# Minibinder variants against an Actinomycetes peptidoglycan binding-like domain-containing protein

Target sequence, possibly a single domain of the protein: MSSLGKRTRAAACAVGLLTAATLALSTSPASANGTYSGLAYVYGAGTYVDDWANEGDLSTGVNTSSNATCLWQKVLWAEGAIEQDGTPFDAADIDGVFGENTKTATKWYQAKYGLTSDGVVGKDTFGQAGVWGLRDYTGDGAVETYHGDRYDINVTRDSEGRYNFYDGDGNARLAGYNYRTCS

Starting minibinder, 71 residues: MKKLDEEFRKSLSKRQLLFFEQAIWRGYDPEYAYKAATNAFPMNSDGSIKEMRAEVILEFHKEDREFRKRR

The starting binder met the target mainly through two helices. Helix 2 lay across target K112, Y113, L115, Q128 and W132, while helix 4 ran from target Y48 and V49 past W132 to R135, Y137 and H147. All structures and binding effects described here were computed, not measured. Each variant was built on the working design, the best one up to that point, and compared with it.

## D64T

Predicted affinity fell sharply with D64T. On binder helix 4, D64 had formed a salt bridge with target R135, which neutral threonine cannot make. Losing that charge pair was the likely cause, although the variant could not be placed reliably on the target.

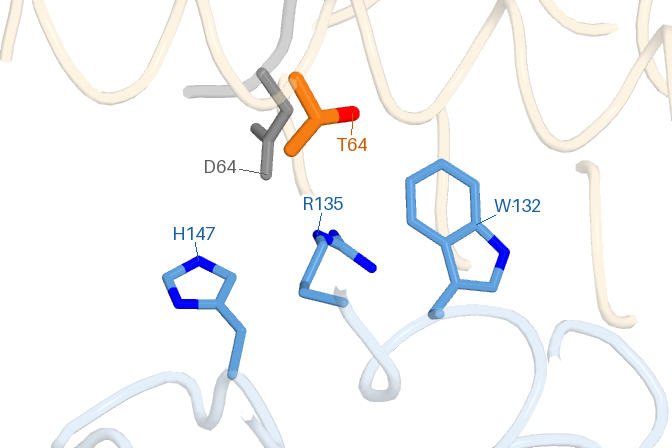
D64T near target W132, R135 and H147, with the old side chain gray, the new one orange and target residues blue. These views use one predicted model apiece and draw its polar contacts as dashes; the text follows the consensus of the predictions, so the two can differ.

## W25Q+D64W

W25Q+D64W came out behind in the prediction. Binder W25, on helix 2, had rested against target K112 and Y113 and hydrogen-bonded to D149. Glutamine offered less nonpolar surface, and tryptophan at 64 removed the charge facing target R135. The modelled pose was uncertain, and either substitution could have been responsible.

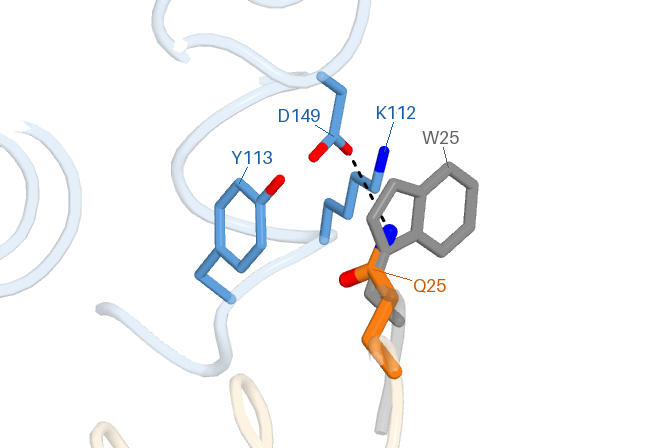
W25Q beside target K112, Y113 and D149.

## Q22L

Q22L was predicted to impair binding. Binder Q22, on helix 2, had touched target Y113 and W132 while hydrogen-bonding to Q128. Leucine is branched and lacks the amide, so it may have suited this partly polar spot less well. No dependable pose emerged to confirm this.

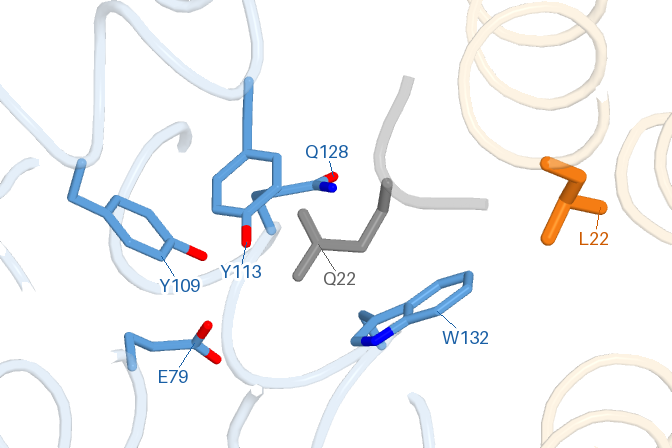
Q22L overlaid on the earlier pose, among target Y113, Q128 and W132.

## W25L+A54K

With W25L+A54K, predicted affinity rose, and this variant became the working design. Binder L25 kept the contacts with target K112 and Y113 but gave up the hydrogen bond to D149. On helix 4, binder A54 had only grazed target T47 and V49, whereas the longer lysine lay against both and formed a salt bridge with D50.

Binder L18 also reached target G114, and binder H61 gained a hydrogen bond to the backbone of target L134. Binder E21 and M52 lost contact with target Y113 and V49, respectively. This variant alone could not divide the credit between its substitutions.

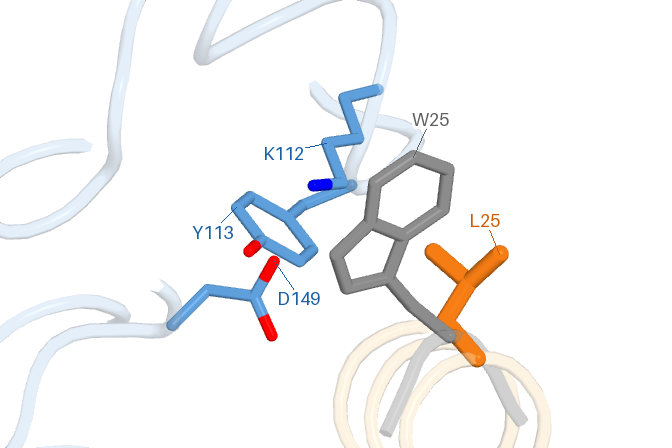
W25L beside target K112, Y113 and D149.

## R68Y

R68Y was predicted to improve binding and was carried forward. Near the end of binder helix 4, arginine had both touched and hydrogen-bonded to target H147, and tyrosine kept only the packing. A salt bridge from binder R26 to target D149 also disappeared. An aromatic ring may fit against histidine better than a flexible arginine does, but the contacts alone did not explain the gain.

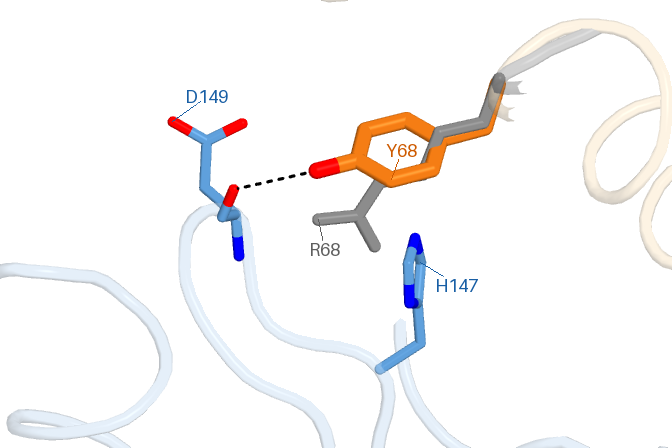
R68Y near target H147 and D149, with the old binder overlaid on the new pose.

## L25W

Predicted affinity decreased with L25W. Tryptophan touched target K112 and Y113, as leucine had, and recovered the hydrogen bond to D149. That bond apparently did not make up for some other cost, perhaps that of fitting the larger ring. With binder K54 held constant, leucine was the better of the two.

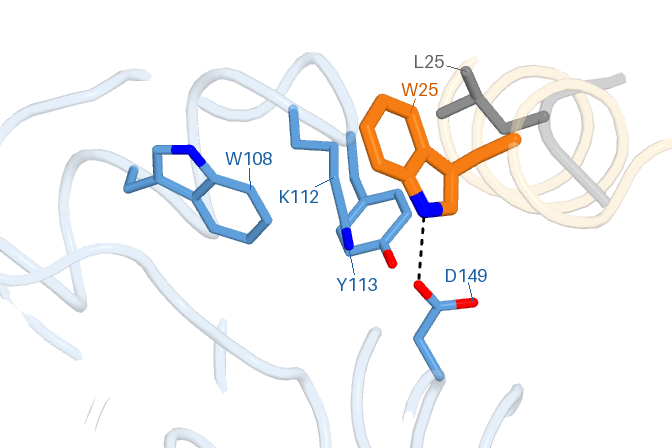
L25W among target W108, K112, Y113 and D149.

## F19R

F19R came out far behind in the prediction. Binder F19, on helix 2, had leaned against target W132. Arginine replaced this aromatic contact with a charged group that is costly to bury, which may be why no convincing complex was modelled.

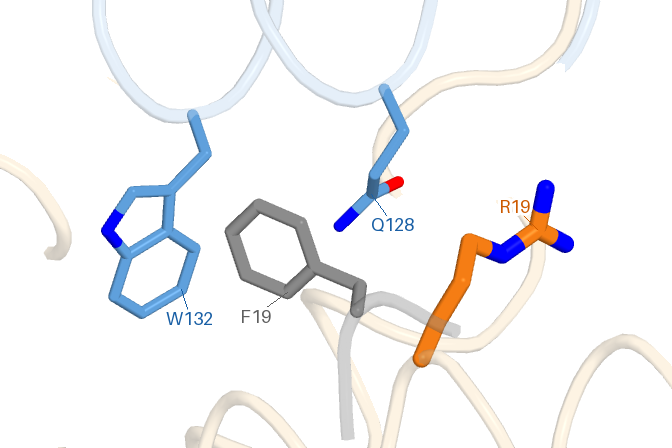
F19R overlaid on the earlier pose, near target Q128 and W132.

## L25W+A40M

L25W+A40M was predicted to impair binding severely. Binder W25 still met target K112 and Y113, while position 40, on binder helix 3, had no lasting target contact before or after. The binder shifted, and its H61 gained a hydrogen bond to target R135. The loss exceeded that of L25W alone, suggesting that the bulkier methionine did indirect harm.

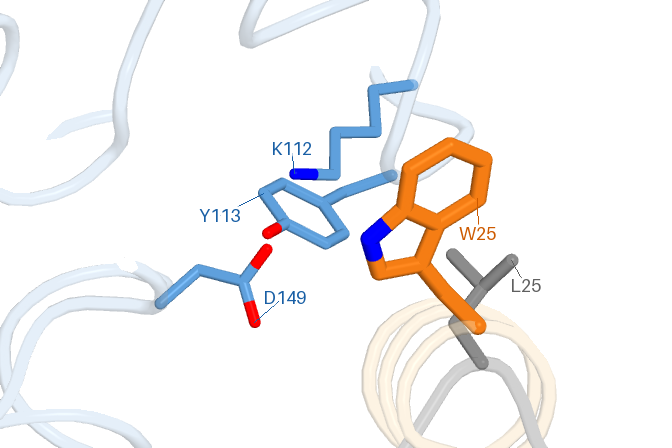
L25W next to target K112, Y113 and D149.

## L25F+F67Y

Predicted affinity fell steeply with L25F+F67Y. Phenylalanine at 25 kept the contact with target K112 but lost Y113, and neither residue at 67, on binder helix 4, consistently touched the target. The pose moved, giving binder R26 salt bridges to target E79 and D149. Losing target Y113 may have mattered, but neither substitution was tested alone.

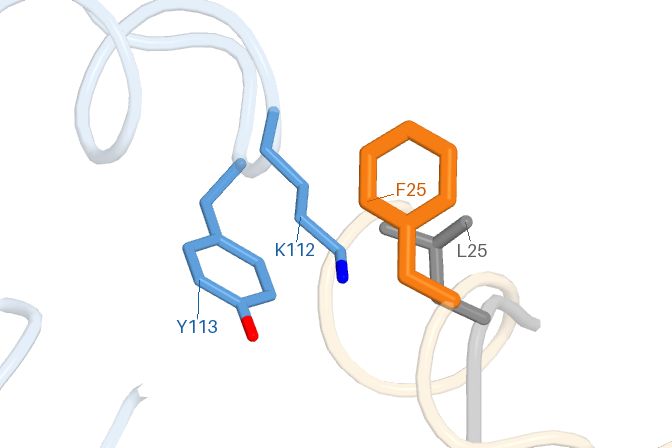
L25F beside target K112 and Y113.

## H61W

H61W brought a large decrease in predicted affinity. Binder H61, on helix 4, had hydrogen-bonded to the backbone of target V131 and L134 and rested against R135. The larger indole probably could not reproduce that close polar fit, and the variant's placement was unreliable.

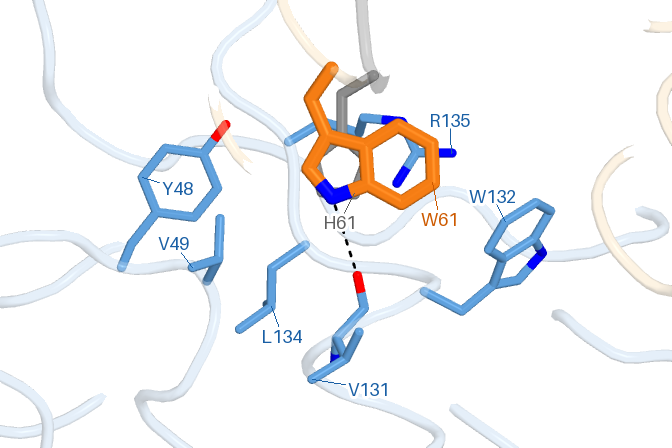
H61W among target Y48, V131, L134 and R135.

## M52I+E63L

The prediction put M52I+E63L far behind. Binder M52 had reached from a loop to target D50 and V131, while binder E63, on helix 4, had no persistent target contact. Isoleucine may have lacked the reach, or leucine may have been a poor replacement for a charged residue. With no trustworthy pose, the cause stayed open.

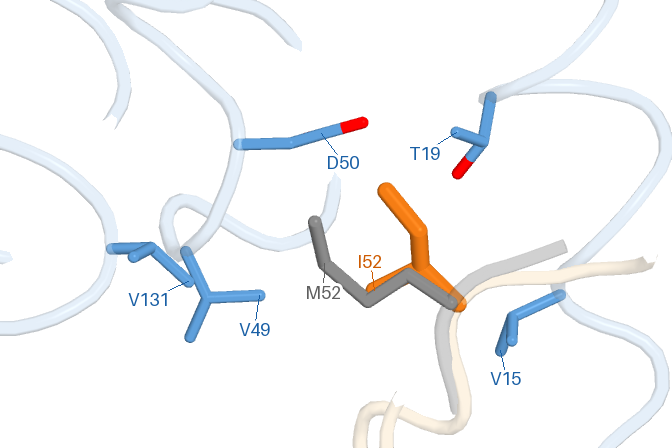
M52I overlaid on the earlier pose, near target V49, D50 and V131.

## K54R+D64N

Predicted affinity decreased greatly with K54R+D64N, and the binding pose became uncertain. Binder K54 and D64 had formed salt bridges with target D50 and R135, respectively. Arginine kept the positive charge in a different shape, whereas asparagine kept roughly the shape of aspartate without its charge. The result fitted a need for an acid at 64, though K54R may have contributed.

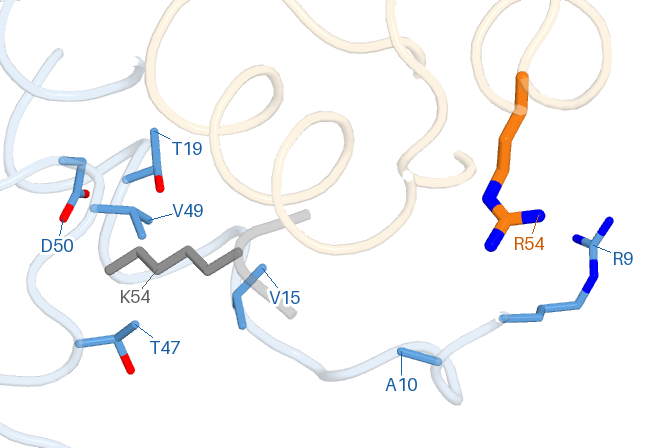
K54R overlaid on the earlier pose, near target T47, V49 and D50.

## L18A

L18A came out ahead in the prediction and joined the working design. On binder helix 2, leucine had touched target G114 and L115. Alanine sat against target L115 and Q128, with a hydrogen bond from its backbone to Q128. Binder F19 gained target V131 and binder E21 regained target Y113, although binder M52 lost target V131. The smaller side chain plausibly let the helix settle closer.

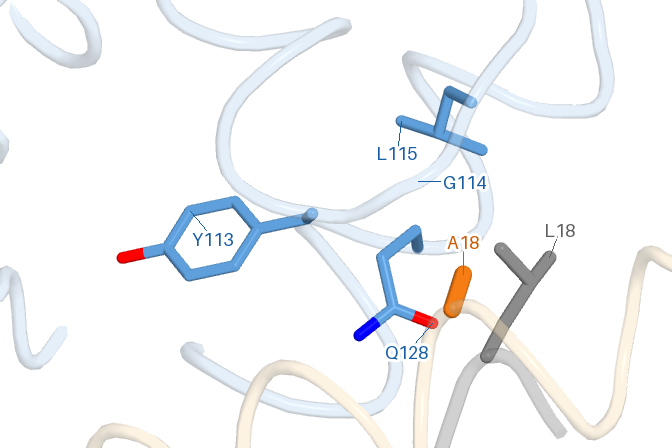
L18A among target Y113, G114, L115 and Q128.

## R15Y+A18S

R15Y+A18S was predicted to impair binding strongly. Binder R15, on helix 2, had made no stable target contact, but tyrosine reached target G127 and Q128. Serine at 18 kept alanine's packing partners and hydrogen-bonded to the backbone of target Y113, and binder M52 regained target V131. However, target Q128 lost its hydrogen bonds with binder Q22 and the backbone at 18. Those losses may have outweighed the additions, whichever substitution caused them.

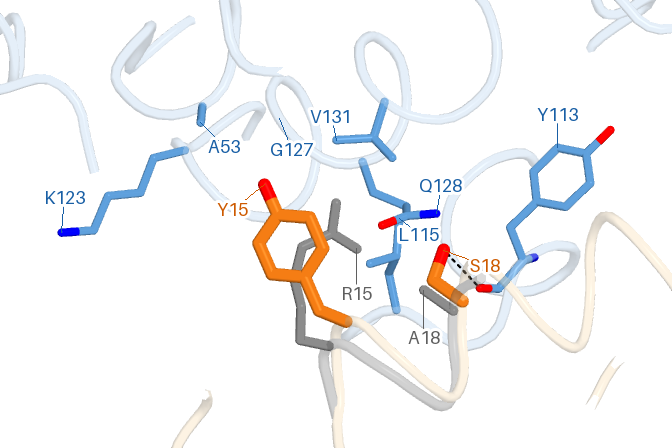
R15Y and A18S near target Y113, L115, G127 and Q128.

## Y68R

Predicted affinity fell with the reversion Y68R. Arginine touched target Y137 as well as H147, where tyrosine had touched only H147. As with R68Y, the result suggested that a ring beside this histidine was worth more than arginine's longer reach.

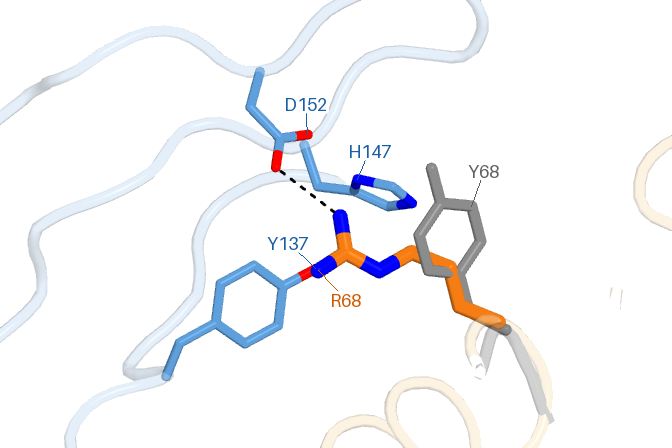
Y68R near target Y137, H147 and D152.

## R65D

R65D left predicted affinity about level and was not kept. Binder R65, on helix 4, had lain against target Y137 and hydrogen-bonded to its backbone. Aspartate kept the packing and exchanged the hydrogen bond for a salt bridge with target R135, apparently an even trade.

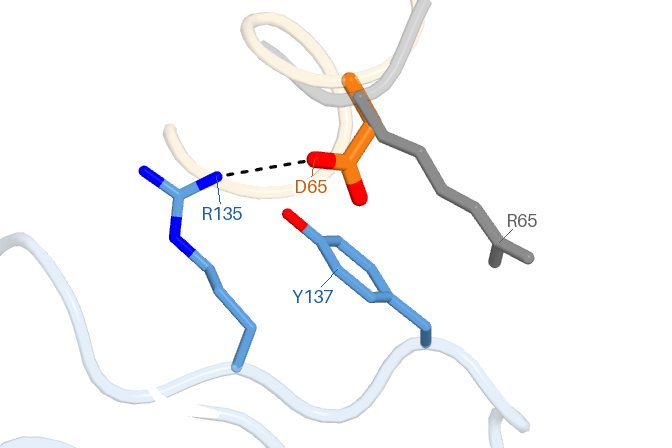
R65D beside target R135 and Y137.

## R65W

R65W came out behind in the prediction. Tryptophan still touched target Y137, and binder M52 regained target V131, but the hydrogen bond to the Y137 backbone was gone. Unlike aspartate, tryptophan supplied no polar interaction in return, which may explain the difference.

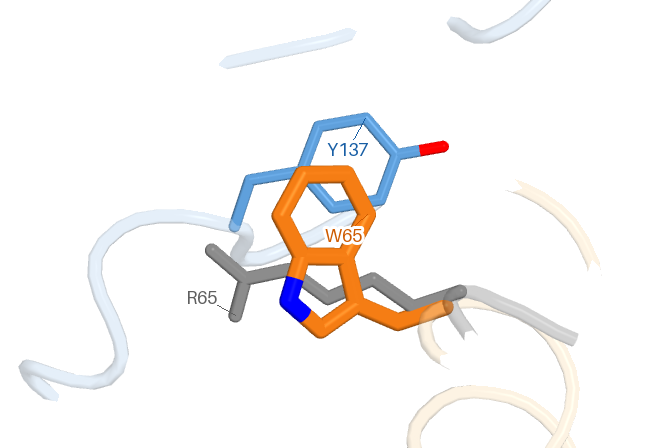
R65W beside target Y137.

## L18A+W25L+A54K+R68Y

The best design carried these four substitutions. It came out far ahead of the start in the prediction, and its interface was modelled with confidence.

Final sequence: MKKLDEEFRKSLSKRQLAFFEQAILRGYDPEYAYKAATNAFPMNSDGSIKEMRKEVILEFHKEDREFYKRR

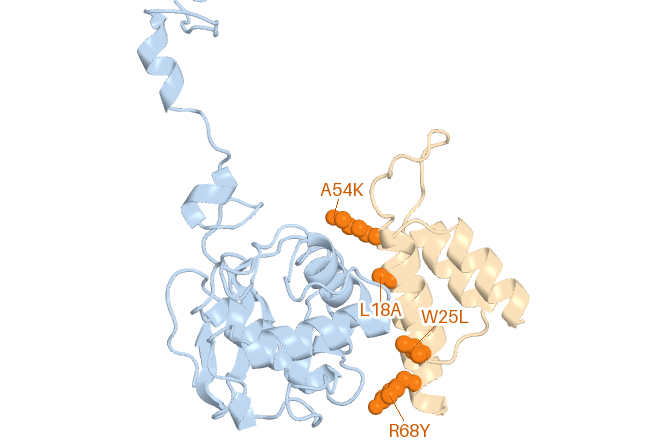
The final complex, with the target pale blue, the binder pale orange and the side chains changed from the start as orange spheres.

## What the target wants from a binder

On binder helix 2, the predictions favored aromatic F19 against target V131 and W132, and the amide of binder Q22 against target Y113 and W132, hydrogen-bonded to Q128. Modest size suited the neighbouring positions: alanine at 18 beside target L115 and Q128, and leucine at 25 against target K112 and Y113.

On binder helix 4, they favored complementary charges, with aspartate at 64 facing target R135 and lysine at 54 facing target D50, though the lysine was never tested alone. Histidine at 61 suited the target backbone at V131 and L134, and tyrosine at 68 suited target H147. Position 65 accepted either arginine or aspartate, each of which found a polar partner.

The predictions argued against arginine at 19, leucine at 22, tryptophan at 25, 61 or 65, and removing the charge at 64. Added contacts were a poor guide on their own, since several variants gained hydrogen bonds or salt bridges and still lost predicted affinity.